# Shaping a minibinder for a Janibacter chagasin-domain protein

The target is the proteinase inhibitor I42 chagasin domain-containing protein from Janibacter.

Target sequence: MTLRTNVVVGVLALTLSACSSVRLGGQDPTDELPSPSEAMQQAGLELPAGATDVTITSSDLPDREHAWALAFTAPRVEAEAVCEPMGGAGRQSFVPKMHQELLGDVEAGPETRGCSASTGNGGLWGRFVLIEPGDPATVHVSLQQLTR

Starting binder sequence: EIKFRVEDPENKETVKKIFEKNPELLKDIVKDAKENYGDDPEEIKKLRGLDFNRLEYGDKTIYNYVEGDNIYFELEKDGEKYTLIAPIEEILQ

Predicted complex (target, then binder):
Amino acid sequence: MTLRTNVVVGVLALTLSACSSVRLGGQDPTDELPSPSEAMQQAGLELPAGATDVTITSSDLPDREHAWALAFTAPRVEAEAVCEPMGGAGRQSFVPKMHQELLGDVEAGPETRGCSASTGNGGLWGRFVLIEPGDPATVHVSLQQLTR
Amino acid sequence: EIKFRVEDPENKETVKKIFEKNPELLKDIVKDAKENYGDDPEEIKKLRGLDFNRLEYGDKTIYNYVEGDNIYFELEKDGEKYTLIAPIEEILQ
Repeated sequence: MTLRTNVVVGVLALTLSACSSVRLGGQDPTDELPSPSEAMQQAGLELPAGATDVTITSSDLPDREHAWALAFTAPRVEAEAVCEPMGGAGRQSFVPKMHQELLGDVEAGPETRGCSASTGNGGLWGRFVLIEPGDPATVHVSLQQLTR
Repeated sequence: EIKFRVEDPENKETVKKIFEKNPELLKDIVKDAKENYGDDPEEIKKLRGLDFNRLEYGDKTIYNYVEGDNIYFELEKDGEKYTLIAPIEEILQ
């Protein structure tokens, strides 16, 4: 038995187990990481076509089906348009607690813009977008589907 | 278990019917608010009402914000607005 998967090496990964039910492919939280575009779409948003330096990470937070943090850089107009499905970008001077927990050291202030709009239309999703000043702009997105 | 006060008493029955037709709505409104505000009433009381939290729920939109010792929930449906009020400590409890 080895780690599930090409398991190898990280000793921590080795502490997962077996079933080898699935002879195949082992399993770990990163196996659930969608592409950035897929993550945005599941939450009813779109990744801008002009986005660059796109990252996505998944966190294992309590009471979540999914918890995804994205960051990217985009032309200012496209960065602000991320908020259109959420009612539009505006002043965003605070980070809601659930989103701060996922975004870590990201801070809102008097110059940041964005939007925060949860949706219950397909599971309960928390959705938060923070847009830093400048053009191109750095955008941070927190998407969290809460369990029932 | 959470007692909301309906700001305009004439709307009490309408609000009650909305929650009866949408049995998960009240629970989801409260859960969303608790997640966004956290669990420390003294930190929450520092928030200003200018930063709304918004919840989209079918044909309804719920905005919530803090004012003083209370959380206000403004439910909009069919162009009408209904305001519910609950103490911060009851919501967090």

All structures and effects on binding described here are computed predictions, not measurements.

## 1. D28Y and E35Y

Both mutations lie in the binder's second helix. D28 rests against target L124, while E35 forms a salt bridge with target R64, packs against M98 and L146, and shares a backbone hydrogen bond with M98.

The model predicts that the pair weakens the interface, so the starting design remains the parent sequence, the one on which further mutations are made. Y28 moves to target G120. Y35 keeps the same neighbours but only leans on target R64, which suggests that an aromatic ring is a poor substitute for the charge pair.

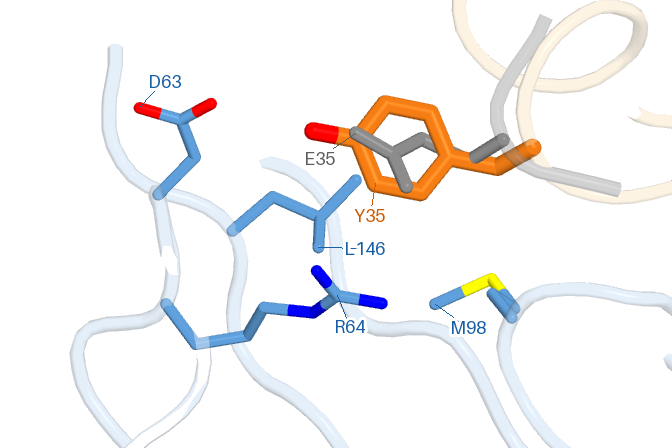
E35Y beside target R64, M98 and L146, with the old side chain gray, the new one orange and target residues blue. Here and below, any dashes link polar atoms that lie close in one sampled model; the text counts only contacts that most of the models share.

## 2. D28W and E35V

The same binder positions change: D28, beside target L124, and E35, the partner of target R64.

The computed verdict is destabilizing for binding. W28 spreads over target G120, G123 and L124, whereas V35 retains only its contacts with M98. Valine is short and uncharged, and losing target R64 and L146 probably outweighs whatever the tryptophan adds.

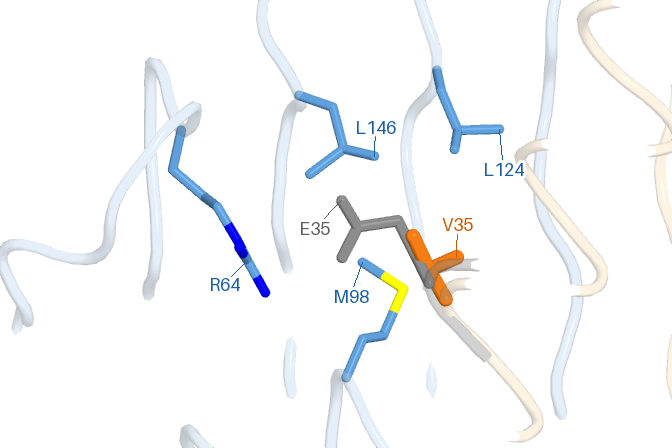
E35V with target R64, M98, L124 and L146.

## 3. D51L and N53Y

In the loop before the binder's first strand, D51 hydrogen-bonds to target S93 and lies against F94. Binder N53 grazes target F94, P96 and S116.

The predicted annotation is strongly affinity-reducing. The variant cannot be placed reliably on the target, so its contacts are unknown. Small polar residues often shape turns, and this loop may depend on one or both.

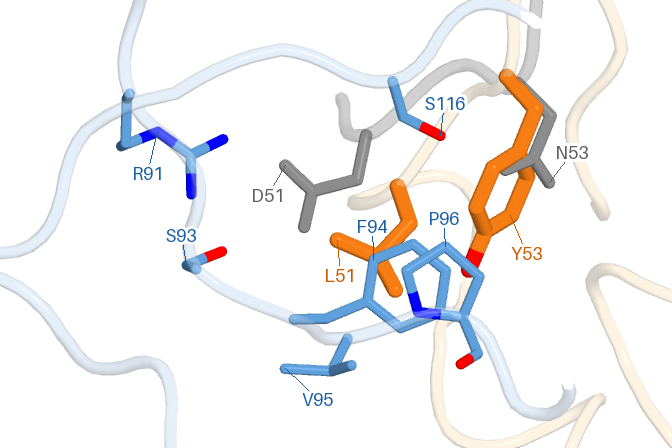
D51L and N53Y overlaid on the parent's pose, near target S93, F94, P96 and S116.

## 4. N36E and D51N

N36, in the binder's second helix, packs against target P96 and makes a backbone hydrogen bond with K97. Binder D51 touches target S93 and F94.

According to the model, these mutations greatly weaken the interface, and no dependable binding arrangement emerges. Both look mild, but together they move a negative charge from loop to helix, and either could be responsible.

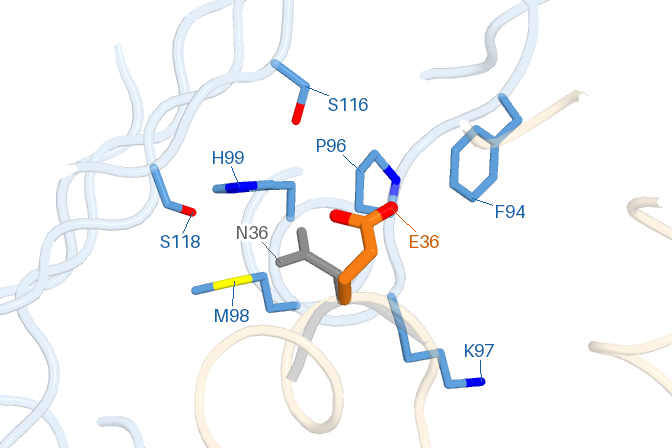
N36E overlaid on the parent's pose, near target P96, K97 and M98.

## 5. K3E and N11D

K3 lies in the binder's opening loop and N11 in its first helix. Neither has a lasting contact with the target.

The verdict from the prediction is stabilizing for binding, and this variant becomes the parent sequence. E3 and D11 also stay clear of the target, although binder E56 gains a backbone hydrogen bond to target T119. The contacts do not really explain the gain; an indirect effect of charge or fold is possible.

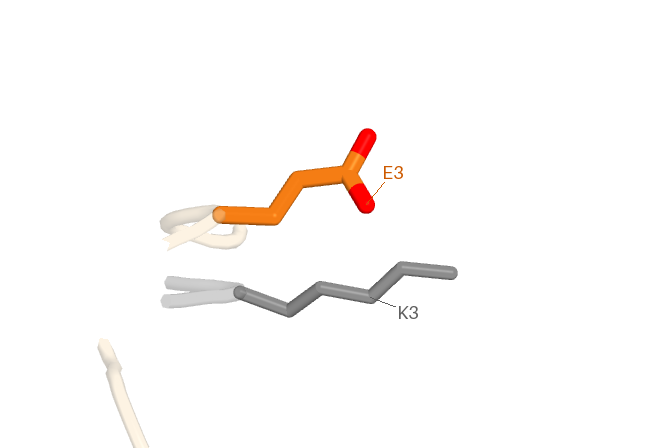
K3E, with no target residue close enough to be drawn.

## 6. N36E and R54L

Binder N36 now contacts target P96, K97 and M98. R54, in the binder's first strand, hydrogen-bonds to the backbone of target M86, rests on A117 and pairs backbone to backbone with S118.

This pair is annotated as sharply reducing predicted affinity, with no trustworthy placement on the target. N36E recurs from step 4, which casts suspicion on it, but leucine also lacks the hydrogen-bonding side chain of arginine.

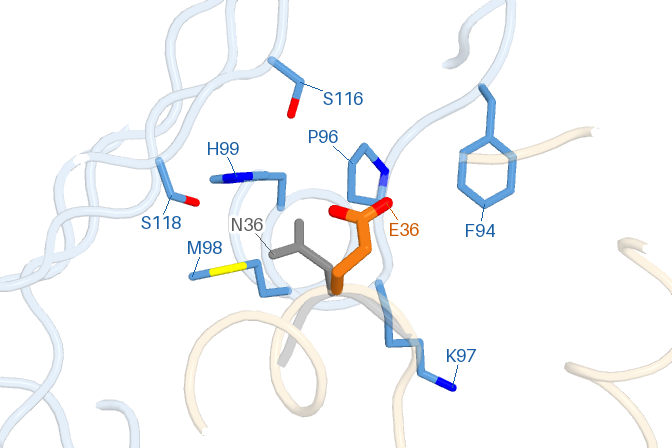
N36E superimposed on the parent's pose, with target P96, K97, M98 and H99.

## 7. E24Y and K31N

In the binder's second helix, E24 only brushes target R148. Binder K31 lies across target L124 and L146 and hydrogen-bonds to T147.

The model indicates a much weaker interface. Neither new residue holds a contact, and the binder shifts, separating its D28 from target L124 and breaking the bond from its G58 to target N121. Asparagine is probably too short and polar to cover the target leucines as the hydrocarbon stem of lysine does.

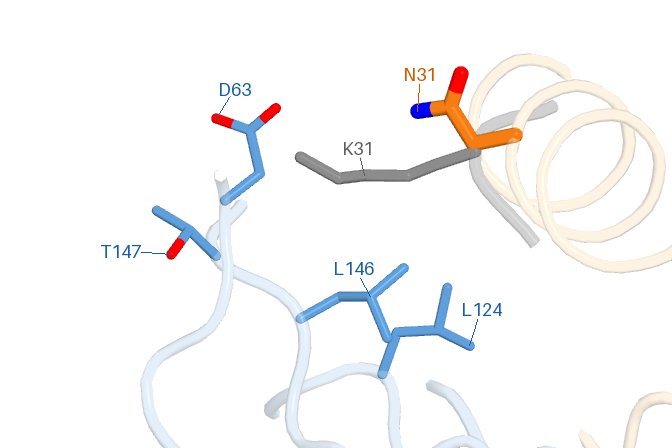
K31N with target L124, L146 and T147.

## 8. N36E and L55H

Binder N36 sits against target P96, K97 and M98. L55, in the binder's first strand, packs against target S118 and T119.

The modelled verdict is strongly destabilizing for binding, and the complex has no well-defined arrangement. Every variant carrying N36E shares this result, though the mutation is never tested alone. A polar histidine may also disturb packing where the strands meet.

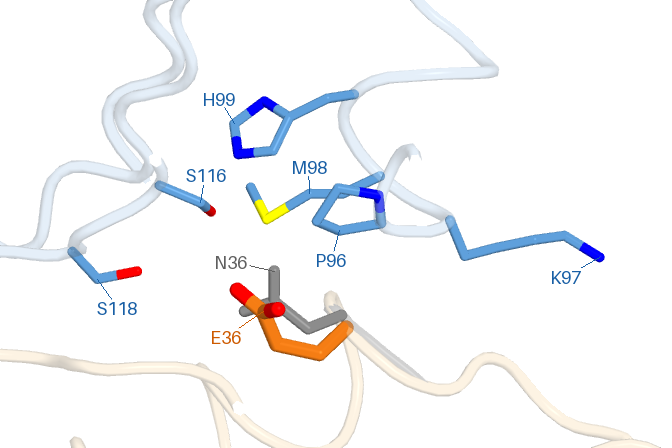
N36E placed on the parent's pose, near target P96, M98, S116 and S118.

## 9. D28K and Y37R

In the parent sequence, D28 touches target L124 and forms a salt bridge with R148. Y37, further along the same binder helix, has only a glancing contact with target K97.

The computed annotation is strongly affinity-reducing. The binder's position is too uncertain to assign contacts. Each mutation brings a positive charge near a positive target residue, making repulsion a plausible cause.

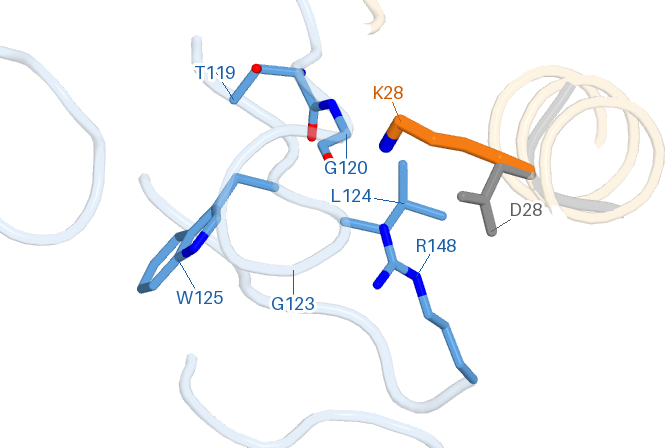
D28K overlaid on the parent's pose, near target G120, L124 and R148.

## 10. L26E and K31L

L26, in the binder's second helix, makes no steady contact with the target. Binder K31 covers target L124 and L146 and hydrogen-bonds to T147.

The model predicts that these mutations strengthen the interface, and both join the parent sequence. L31 gives up the bonds to target T147 but still covers L124 and L146, and binder D28 gains packing against target R148. A fully nonpolar side chain probably suits this leucine patch. E26 stays off the target, although an indirect contribution cannot be excluded.

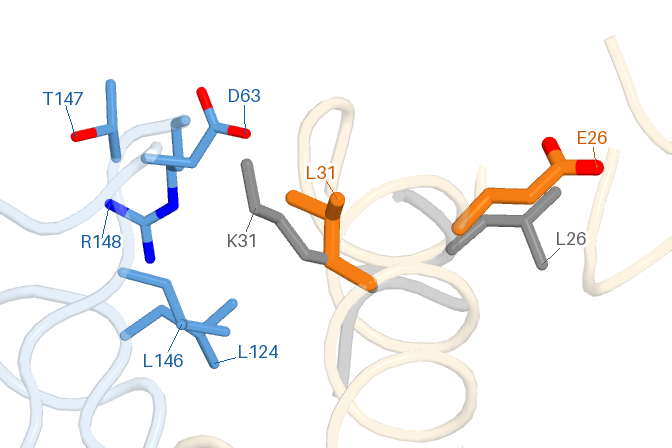
K31L and L26E, with target L124, L146, T147 and R148.

## 11. E35D and L55F

Binder E35 pairs with target R64 and packs against M98 and L146. Binder L55 rests on target S118 and T119.

The predicted verdict is destabilizing for binding. The binder shifts, and D35 pairs with target R148 instead of R64, while binder D28 loses both R148 and L124. F55 keeps target S118 but not T119. Charge alone seems insufficient at position 35, where the extra length of glutamate may be needed.

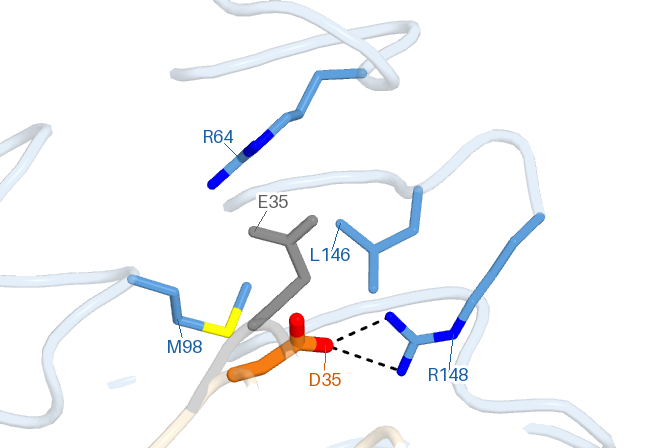
E35D with target R64, M98, L146 and R148.

## 12. N36W and R54L

Binder N36 touches target P96 and bonds to the K97 backbone. Binder R54 engages target M86, A117 and S118.

The pair is annotated as greatly lowering expected affinity. W36 packs against target F94, P96 and S116 but loses the K97 bond, and binder F52 comes away from F94 and P96. L54 preserves the strand pairing without the bond to target M86. The bulky indole may displace existing packing, compounding the loss of hydrogen bonds.

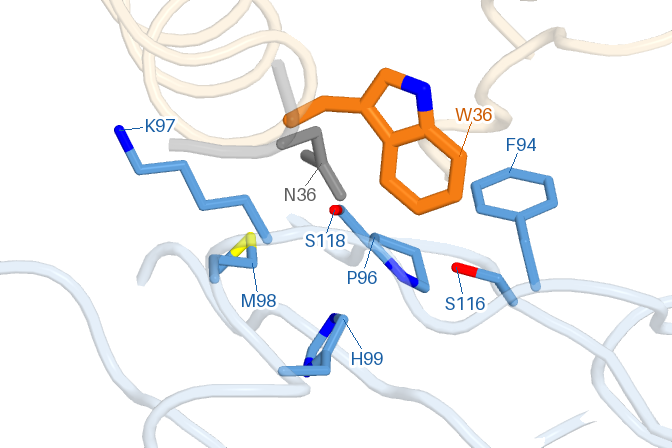
N36W with target F94, P96, K97 and S116.

## 13. L31E and E56R

Binder L31 covers target L124 and L146. E56, in the binder's first strand, pairs with the backbone of target S118 and G120, touches T119 and forms a salt bridge with R127.

In the model, the interface weakens severely and no credible bound arrangement remains. Chemistry offers a likely objection to each mutation: E31 would put a charge on a hydrophobic patch, and R56 would face the like charge of target R127.

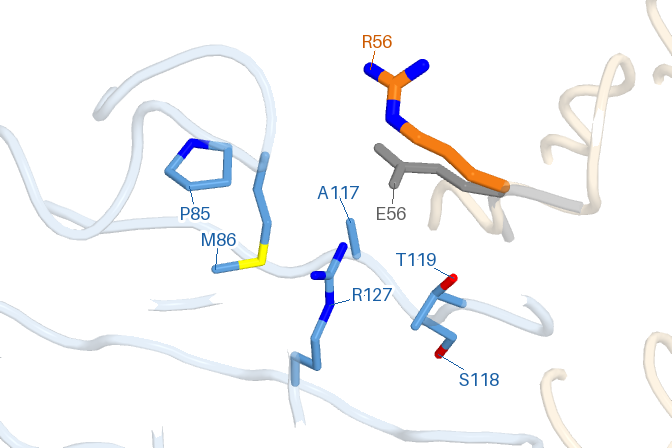
E56R overlaid on the parent's pose, near target M86, T119 and R127.

## 14. N36L and E56Y

Binder N36 contacts target P96 and the K97 backbone, while binder E56 combines strand pairing with the salt bridge to target R127.

The computed verdict is that binding is destabilized. L36 packs against target P96 and M98 but lacks the K97 bond. Y56 keeps the strand pairing, lies on target M86 and A117 and bonds to the G87 backbone, but loses R127. The new contacts apparently do not repay the polar ones given up.

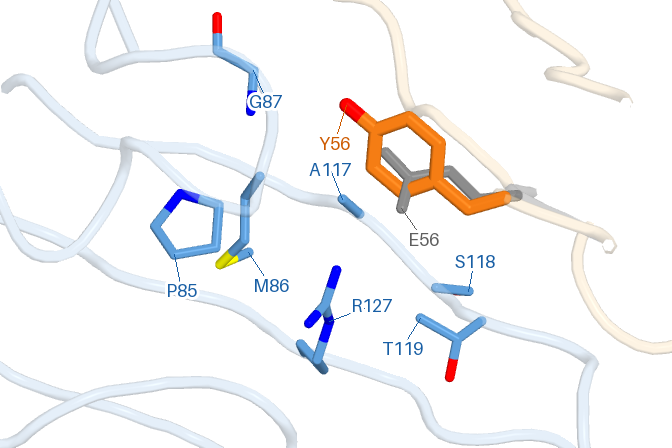
E56Y with target M86, G87, A117 and R127.

## 15. E35Q and I62V

Binder E35 engages target R64, M98 and L146. I62, in the binder's second strand, has no persistent target contact.

The predicted annotation is strongly affinity-reducing. Q35 merely skims target K97 and M98, and the binder shifts, pulling its D28 off target L124 and R148. Glutamine has nearly the shape of glutamate, so the missing charge is the likeliest cause. V62 remains out of contact but might affect the fold.

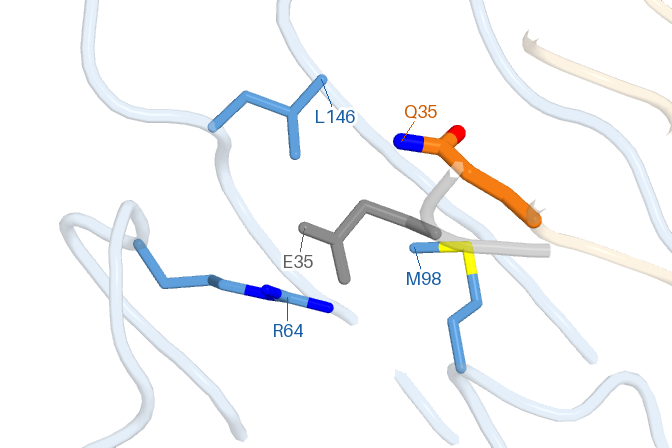
E35Q with target R64, M98 and L146.

## 16. L47F and E56H

L47, in the binder's third helix, leans on target F94. Binder E56 runs alongside target S118 to G120 and pairs with R127.

The model predicts a weaker interface. F47 loses target F94, and H56 keeps the strand pairing and touches M86 and T119 without a salt bridge. Binder E35, N36 and R54 also shed contacts. The lost charge pair, a poorly fitting phenylalanine or both may be responsible.

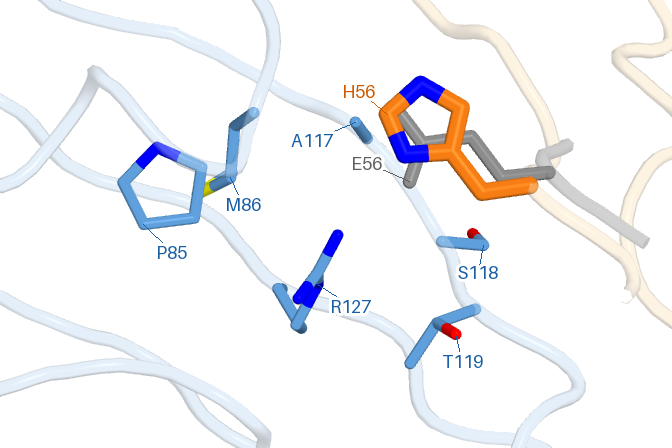
E56H with target M86, S118, T119 and R127.

## 17. R54M and G58N

Binder R54 bonds to the backbone of target M86 and S118 and rests on A117. G58, in the loop after that binder strand, hydrogen-bonds through its backbone to target N121.

The modelled verdict is strongly destabilizing for binding. M54 extends the backbone pairing to target S116 but loses M86, while N58 still bonds to N121. Binder F52 leaves target F94 and P96, and binder N53 loses its bond to target A117. F52 also disengages in step 12, suggesting that R54 helps position the preceding loop.

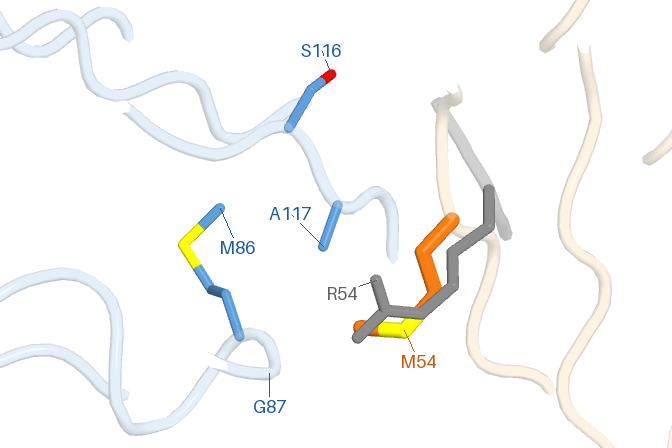
R54M with target M86, G87, S116 and A117.

## 18. L31K and R48Y

Binder L31, which covers target L124 and L146, reverts to lysine. R48, in a binder loop, has no stable target contact.

The pair is annotated as sharply reducing predicted affinity, and the binder finds no reliable position. The earlier contacts do not explain so large a drop, since the starting design accommodates K31. The cause may be R48Y, or lysine in combination with the binder's newer E26.

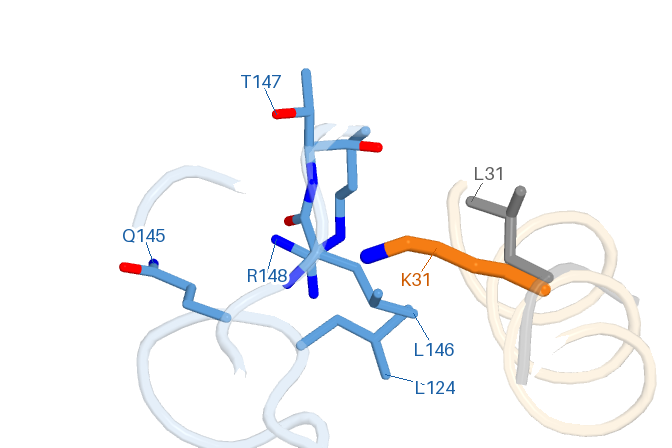
L31K overlaid on the parent's pose, near target L124, L146, T147 and R148.

## What the predictions favor

The best design is the parent sequence established in step 10. It carries K3E, N11D, L26E and K31L, and is predicted to bind far better than the start, with a confidently modelled interface.

Final binder sequence: EIEFRVEDPEDKETVKKIFEKNPELEKDIVLDAKENYGDDPEEIKKLRGLDFNRLEYGDKTIYNYVEGDNIYFELEKDGEKYTLIAPIEEILQ

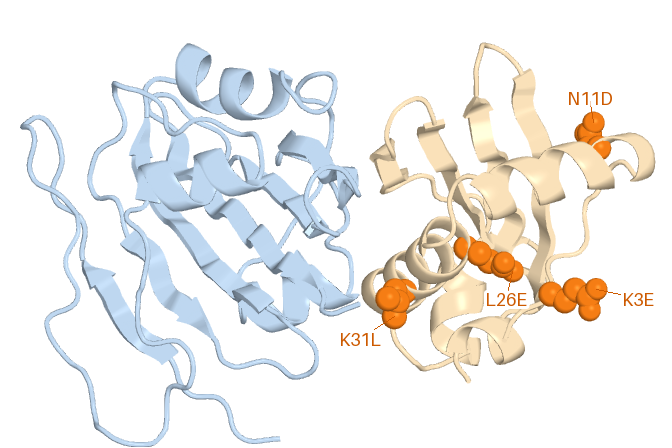
The final complex, with the target pale blue, the binder pale orange and side chains that differ from the start as orange spheres.

Because the mutations come in pairs, preferences at single positions are inferences. The predictions favor a binder strand, residues 54 to 57, lying along target A117 to G120 and held by backbone hydrogen bonds. Arginine at 54 reaches the backbone of target M86, leucine at 55 packs against S118 and T119, and glutamate at 56 complements R127. Nearby, nonpolar binder L47, L50 and F52 gather around target F94, with small polar residues preferred at 51 and 53.

On the binder's second helix, the favored pattern is aspartate at 28 facing target R148, leucine at 31 over target L124 and L146, and glutamate at 35, with both the charge and the reach for target R64. Binder D32, never varied, bonds to target S118, and a compact, neutral asparagine at 36 fits beside target P96 and K97.

The predictions argue against positive charges opposite the target's arginines, a short polar or acidic residue on its leucine patch, and an acidic or bulky residue at binder position 36. They also disfavor trading a salt bridge for aromatic packing, even when the larger side chain finds new neighbours on the target.